Biochemist: The target is the archaeal ribosome-associated translation inhibitor RaiA: MEEESRKLGGNIELSGFRDIDSSSMIVLKKIIGNHARRISELAKKMENLHIILKPIHQREKSEKYEVHAKVLDGGKVYASEAVDRNLFVAIDDVLKRVQREME

The starting antibody Fv, numbered sequentially along each chain, is: VH: QITLKESGPTLVKPTQTLTLTCTVSGFSLTSYFVHWIRQPPGKALEWLGVITRNGKKYYNAAFMSRLTITKDNSKNQVVLTMNNMDPVDTATYYCARFDFPAMALDYWGQGTLVTVSS VL: DIQMTQSPSSLSASVGDRVTITCKASQDIKYLLAWYQQKPGKAPKLLIYDAKYLQTGVPDRFSGSGYGTDFTFTISSLQPEDIATYFCQQGVESPLTFGQGTKLEIK

Predicted starting complex, target first:
């Protein structure tokens, strides 16, 4: 099943976050915004930063979040993945990892 | 009800310019990238290029000197122009939508066979 | 450019068989690999993205695995309607490149 993406402004999109409550989304947007600034500095022609939360119901119940990050920069894609029981930690980690792929 | 459809000439003479139009429905060209891919008879798929939602273009270096992709967001049309056609360019030409979450082409047109012969 | 090499180039199997196709990338593409099915005279159809995730509406007899350079596509129990050519595609960089295809036939 394809998931509808959300735009956070600029070239940042989220997919798979439909079940995440609004208060958590506020915190997530702040974490993502801080990393996006650094990613923008590393990129030459950033077209898109896409953060994907994989469906939780298809894995162990409530145990772990799997997140992917993809950066499209000048026709090249940098990608990372991270898993954590804490969504904020998983998002912070996946974004740090994609930055390392770009360095 | 996402669709893409290629239209244009099916026969082109060597040295002529090919122009194909991809008409899309069910999604906005301001939200999705559209790619052009071709398949010579009995051969592998060859990527030609892409036009992004913002109108930026990336071309396969092998075709870059004779290839142009443009679009009209309001008409839901993406146009492929390929100059100086040769019999080796005989292929089925596809347009396809790029799905960012998948990094893959999730909807394809049915394709149009273009034959280049004198 | 990233080169994608499939094996085998053709395959004949019986209904109910487990079918395995491999795809090798010339450099590390992480999980950014898609699999397509193309039936004769038709456009390709996306089956699997990010190496292992099924596109909506794709039967669960299809699966994929792999990371880095070596990827596997599997049909757990071959059905008559699975006669087609199967292609992999890397999603890392332009130009997007495809495997040469594996033609699958039923005995």

Structural biologist: All structures and binding outcomes here come from prediction, not measurement.

Biochemist: What's the likely effect of VL Leu32Phe + VL Ser94Glu?

Structural biologist: Likely a large loss in binding, so the starting design remains the current lead. There, VL Leu32 in CDR-L1 rests against target Lys70, Val77 and Ala79, while VL Ser94 in CDR-L3 shares a backbone hydrogen bond with target Gly75. The variant cannot be placed reliably on the target. Phenylalanine may be too bulky, but this pair alone cannot show which mutation is responsible.

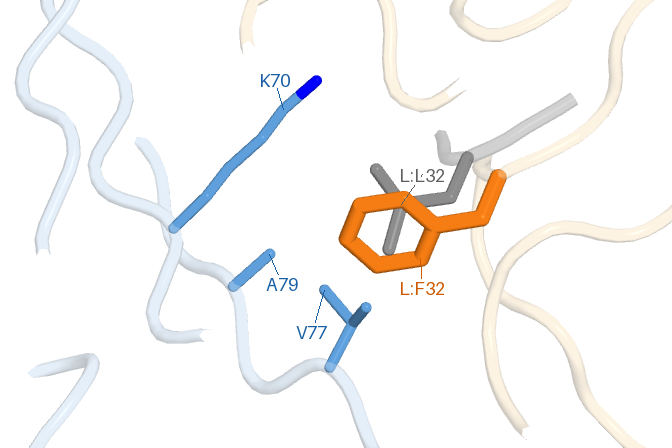
VL Leu32Phe is shown with the old side chain gray, the new one orange, and target Lys70, Val77 and Ala79 blue. Dashes in these pictures mark polar contacts in a single prediction; the text counts only contacts that most of the models share.

Biochemist: Does VL Tyr31Leu disrupt association with the target?

Structural biologist: Yes, predicted association suffers, and tyrosine stays. This CDR-L1 ring lies across target His68, Lys70 and Ala79 through Glu81, and hydrogen-bonds to the Ser80 backbone. With leucine, no dependable binding arrangement emerges. A branched, nonpolar side chain may be a poor match for this largely polar patch.

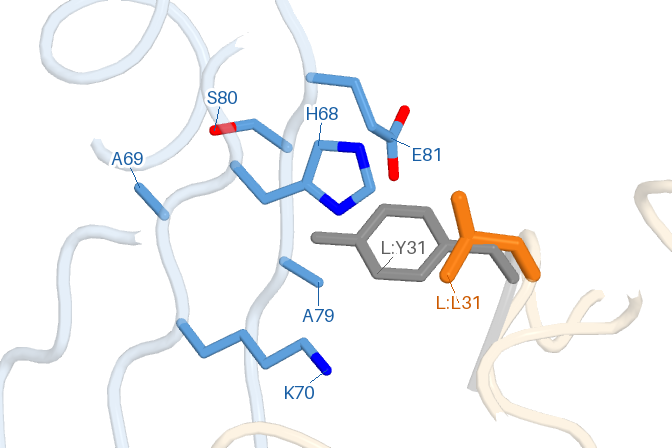
VL Tyr31Leu is shown with target His68, Lys70, Ala79, Ser80 and Glu81.

Biochemist: Would VH Phe100Tyr be a stronger or a weaker candidate for binding?

Structural biologist: Neither; it is predicted to be equivalent and is not kept. The CDR-H3 phenylalanine touches target Leu72. Tyrosine also reaches target Asn48 and His50 and hydrogen-bonds to the Lys70 and Leu72 backbones. However, VL Ser94 loses its bond to target Gly75, which may offset those additions.

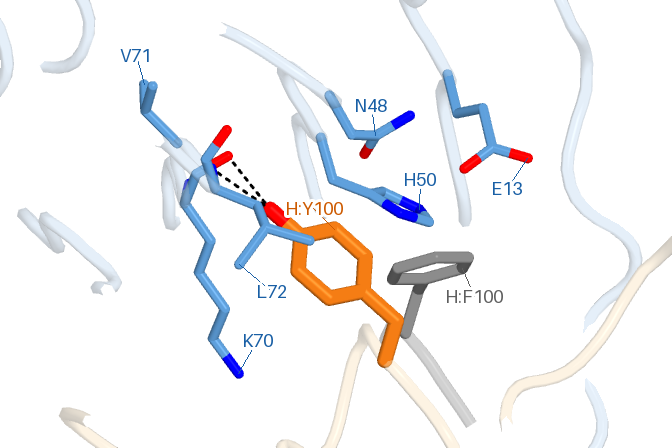
VH Phe100Tyr is shown with target Asn48, His50, Lys70 and Leu72.

Biochemist: Does VL Tyr31Phe + VL Leu32Ile weaken or strengthen the association?

Structural biologist: It weakens it in the prediction, so both mutations are dropped. VL Phe31 keeps most of the ring's packing but loses target Lys70 and the hydrogen bond to Ser80. VL Ile32, branching nearer the backbone than leucine, retains target Ala79 but loses Lys70 and Val77. Either conservative change could contribute.

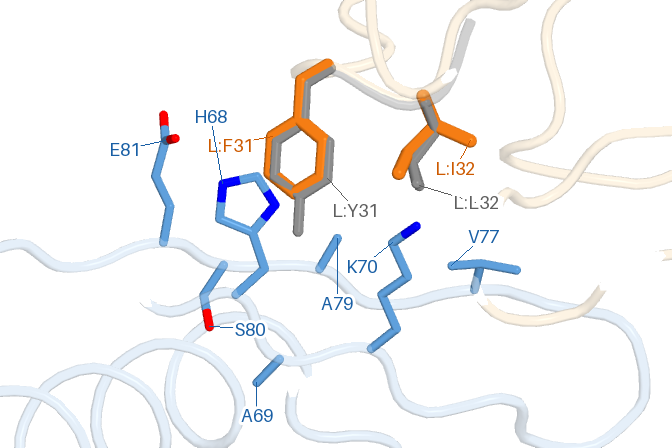
VL Tyr31Phe + VL Leu32Ile is shown with target His68, Lys70, Val77, Ala79 and Ser80.

Biochemist: Would VL Asp50Tyr + VL Val92Asp bind better or worse than the current lead?

Structural biologist: Far worse, by prediction, and it is discarded. VL Asp50 in CDR-L2 forms salt bridges with target Lys54 and Lys70, and VL Val92 in CDR-L3 pairs backbone to backbone with target Val77. The variant has no trustworthy pose. Neutral tyrosine cannot replace those salt bridges, a plausible cost, though the new aspartate may also hurt.

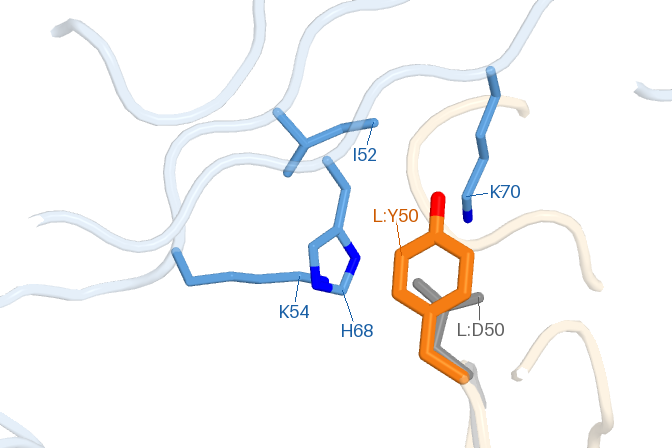
VL Asp50Tyr is laid onto the earlier design's pose beside target Ile52, Lys54, His68 and Lys70.

Biochemist: What's the likely effect of VH Ser31Gln + VH Asn54Met?

Structural biologist: Likely no real change, so the current lead stands. VH Ser31 in CDR-H1 only grazes target Lys7, as VH Asn54 in CDR-H2 does target Glu47. Neither longer replacement finds a lasting partner at this edge of the site, and the bond between VL Ser94 and target Gly75 disappears.

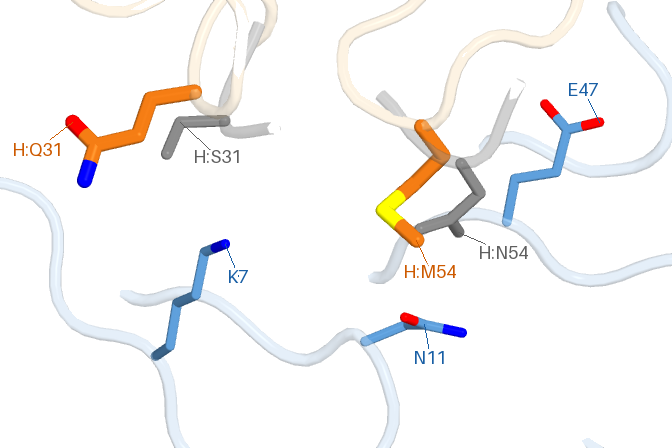
VH Ser31Gln + VH Asn54Met is shown with target Lys7, Asn11 and Glu47.

Biochemist: Does VH Lys56Glu disrupt the association?

Structural biologist: No, predicted association is unaffected, and lysine stays. This CDR-H2 residue trades a salt bridge with target Glu47 for packing and a salt bridge with target Lys45. VL Lys30 also gains packing against target Glu101. Having both charges nearby probably lets the target accommodate the reversal.

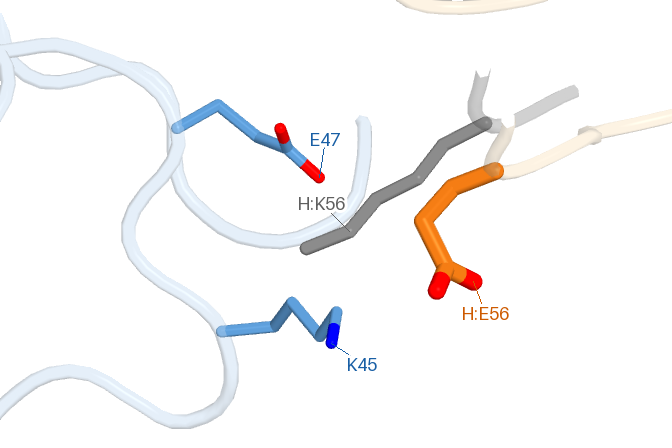
VH Lys56Glu is shown with target Lys45 and Glu47.

Biochemist: Would VH Ala102Glu + VL Val92Phe be a stronger or a weaker candidate?

Structural biologist: Weaker, the prediction suggests, so neither is kept. VH residue 102 in CDR-H3 only brushes target Lys70, even as glutamate. VL Phe92 loses the backbone bond to target Val77 and merely skims Lys76 and Val77, although VL Tyr53 gains contact with target His68. The bulky ring may disturb backbone pairing, but its effect is not isolated.

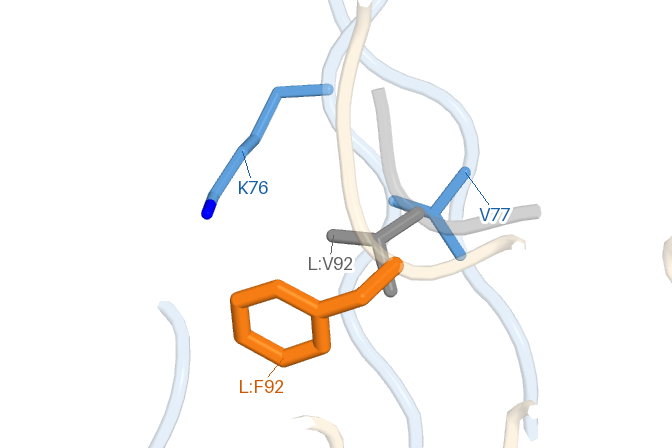
VL Val92Phe is shown with target Lys76 and Val77.

Biochemist: Does VH Met103Trp + VL Val92Ser weaken or strengthen the association?

Structural biologist: It does neither, as modelled, and is set aside. In CDR-H3, tryptophan keeps methionine's contacts with target Lys70 and Val77 and adds Leu72. VL Ser92 preserves the backbone bond to target Val77, so that bond does not require valine. Nearby, VH Pro101 gains target Ser15 but loses its hydrogen bond to Lys70, VL Tyr31 bonds to target Ala69, and VL Ser94 settles against target Gly75.

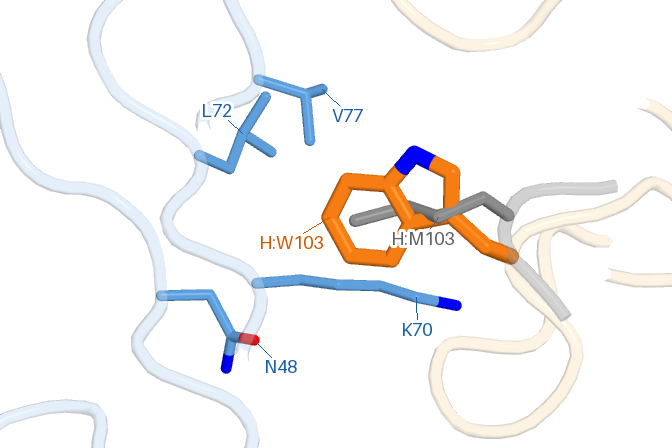
VH Met103Trp is shown with target Lys70, Leu72 and Val77.

Biochemist: Would VH Ser31Asp bind better or worse than the current lead?

Structural biologist: Neither; predicted binding is about the same, and serine stays. Aspartate turns a glancing contact with target Lys7 into a salt bridge. Meanwhile, VH Arg53 loses its bridge to target Glu13, and VL Ser94 its bond to target Gly75. The gain and losses may cancel.

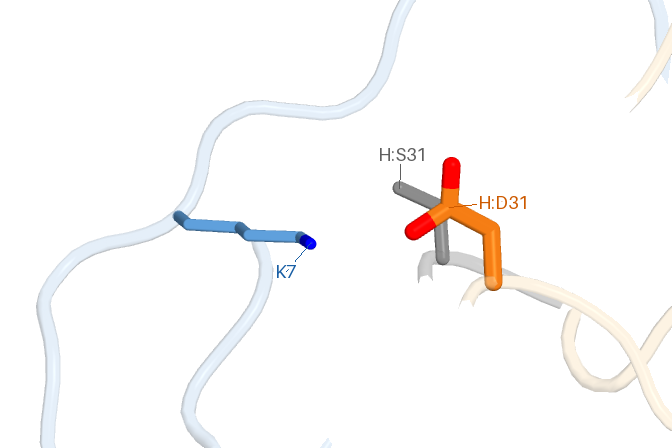
VH Ser31Asp is shown with target Lys7.

Biochemist: What's the likely effect of VL Ser94Glu alone?

Structural biologist: Likely no real change, so it is not adopted. Glutamate keeps the backbone bond to target Gly75 and adds packing there, while VH Phe33 and VL Lys30 gain packing against target Glu47 and Glu101, respectively. This points to VL Leu32Phe, alone or in combination, as the source of the first variant's large predicted loss.

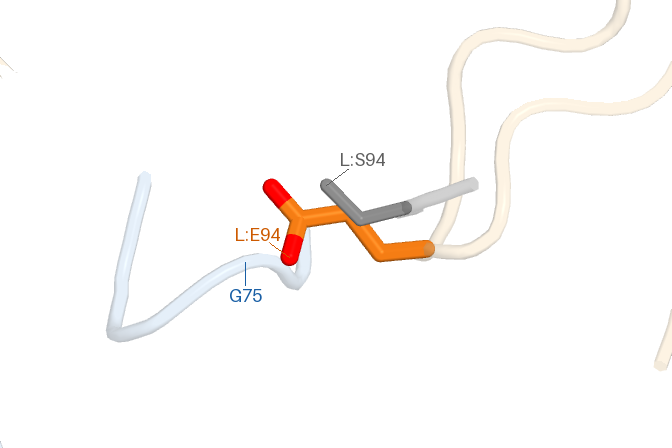
VL Ser94Glu is shown with target Gly75.

Biochemist: Does VL Tyr31Asn disrupt the association?

Structural biologist: No, computed association is essentially unaffected, though tyrosine is retained. Asparagine gives up the broad packing and the bond to target Ser80, making only faint contact with His68 and Glu81. The contacts do not explain why it fares better than leucine. Polarity may help, but the ring appears dispensable.

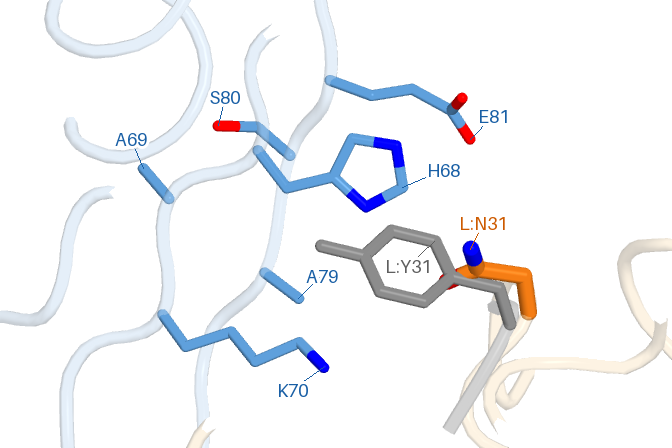
VL Tyr31Asn is shown with target His68, Lys70, Ala79, Ser80 and Glu81.

Biochemist: Would VH Lys56Arg + VL Ser94Ile be a stronger or a weaker candidate?

Structural biologist: Stronger, by prediction, and it becomes the current lead. Arginine keeps the salt bridge to target Glu47 and also packs against it, as its broad, flat end is suited to do. Isoleucine keeps the backbone bond to target Gly75 and adds packing. VH Met103 loses target Lys70, and VL Tyr31 its bond to target Ser80. A closer fit around existing polar contacts may outweigh those losses, but neither mutation can take sole credit.

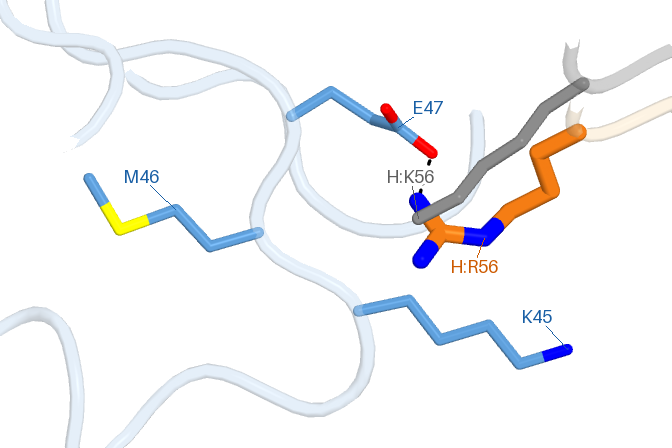
VH Lys56Arg is shown with target Lys45, Met46 and Glu47.

Biochemist: Does adding VH Arg53Tyr + VH Phe100Leu weaken or strengthen the association?

Structural biologist: It strengthens the predicted association, and both mutations join the current lead. In CDR-H2, tyrosine gives up arginine's salt bridge to target Glu13, keeps a hydrogen bond to the Glu47 backbone and adds one to Asn48. In the preceding lead, VH Phe100 touches target Asn48, His50 and Lys70 through Leu72; leucine touches only Asn48. VH Met103 regains target Lys70. The loops may settle more comfortably despite leucine's smaller footprint, though the individual contributions are unresolved.

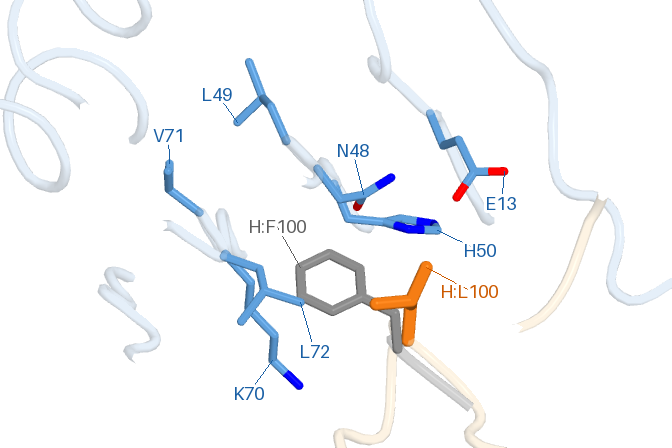
VH Phe100Leu is shown with target Asn48, His50, Lys70, Val71 and Leu72.

Biochemist: Would VH Arg97Glu bind better or worse than the current lead?

Structural biologist: Worse, as predicted, so arginine stays. At the base of CDR-H3, neither residue holds a stable contact with the target, so contacts do not explain the result. Reversing the charge might unsettle the loop or be unfavorable near the target's acidic N-terminus.

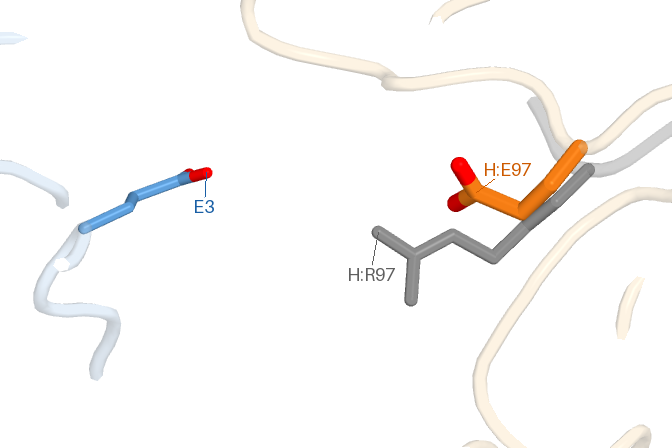
VH Arg97Glu is shown with target Glu3.

Biochemist: What's the likely effect of VH Asp99Ser?

Structural biologist: Likely a gain in binding, and this variant becomes the current lead. The CDR-H3 aspartate sits near target Glu3, another negative charge. Serine has no persistent target partner, while VH Pro101 gains packing against target Ile52. Relief of repulsion probably helps, even without a new bond from the mutated residue.

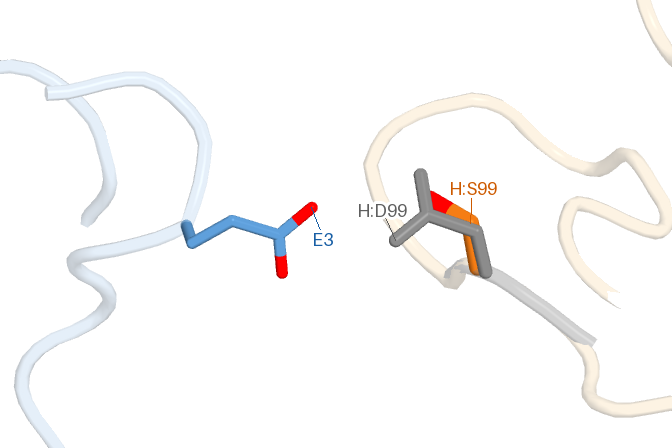
VH Asp99Ser is shown with target Glu3.

Biochemist: Does VL Gly91Ser disrupt the association?

Structural biologist: No, modelled association is about the same, and glycine stays. Either residue at this CDR-L3 position scarcely reaches target Val77. VH Tyr53 gains packing against target Asn11, and VL Gln55 a hydrogen bond to the target Met1 backbone, without evident benefit.

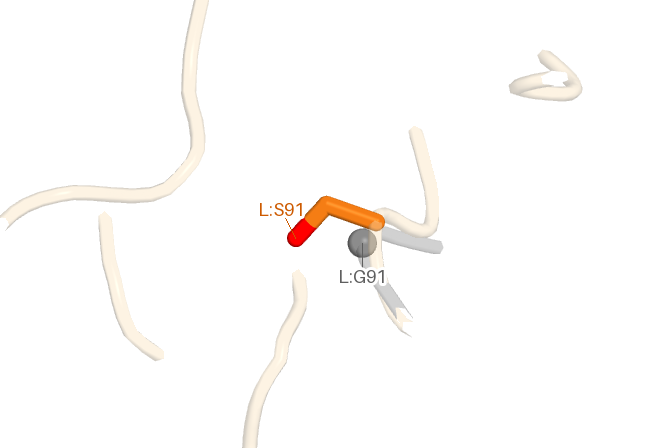
VL Gly91Ser is shown with no target residue close enough to be drawn.

Biochemist: Which design is best overall?

Structural biologist: The one carrying VH Arg53Tyr + VH Lys56Arg + VH Asp99Ser + VH Phe100Leu + VL Ser94Ile. It is predicted to bind far better than the start, with a confidently modelled interface.

Its sequence is: VH: QITLKESGPTLVKPTQTLTLTCTVSGFSLTSYFVHWIRQPPGKALEWLGVITYNGRKYYNAAFMSRLTITKDNSKNQVVLTMNNMDPVDTATYYCARFSLPAMALDYWGQGTLVTVSS VL: DIQMTQSPSSLSASVGDRVTITCKASQDIKYLLAWYQQKPGKAPKLLIYDAKYLQTGVPDRFSGSGYGTDFTFTISSLQPEDIATYFCQQGVEIPLTFGQGTKLEIK

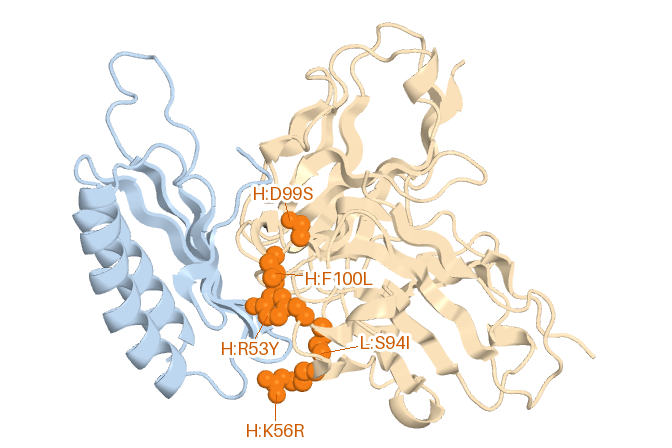
The whole final complex shows the target in pale blue and the binder in pale orange, with side chains that differ from the start as orange spheres.

Biochemist: What does this target want from a binder?

Structural biologist: The predictions favor matched charges and moderately sized packing residues across its strands. An acidic VL Asp50 meets target Lys54 and Lys70, while basic VL Lys30 and VH Arg56 meet target Glu101 and Glu47, respectively. VH Tyr53 and Tyr58 supply hydrogen bonds around target Glu47 and Asn48.

For packing, the favored design uses aliphatic VL Leu32 against target Lys70, Val77 and Ala79, with hydrophobic VH Met103 alongside. VH Phe33 covers target Leu72, and VH Pro101 covers target His50 and Ile52. Backbone bonds run from VL residues 92 and 94 to target Val77 and Gly75, and these tolerate some choice of side chain. VL Ile94 is favored together with VH Arg56, and VH Leu100 together with VH Tyr53. VL position 31 accepts tyrosine or asparagine, both capable of hydrogen bonding.

The predictions disfavor leucine at VL 31, and the paired mutations that replace VL Leu32, remove VL Asp50 or put phenylalanine at VL 92. Extra contacts alone are a poor guide, since several variants add them without predicted benefit. Near the target's acidic N-terminus, the predictions favor keeping VH Arg97, using neutral serine at VH 99 and avoiding negative charge at either position.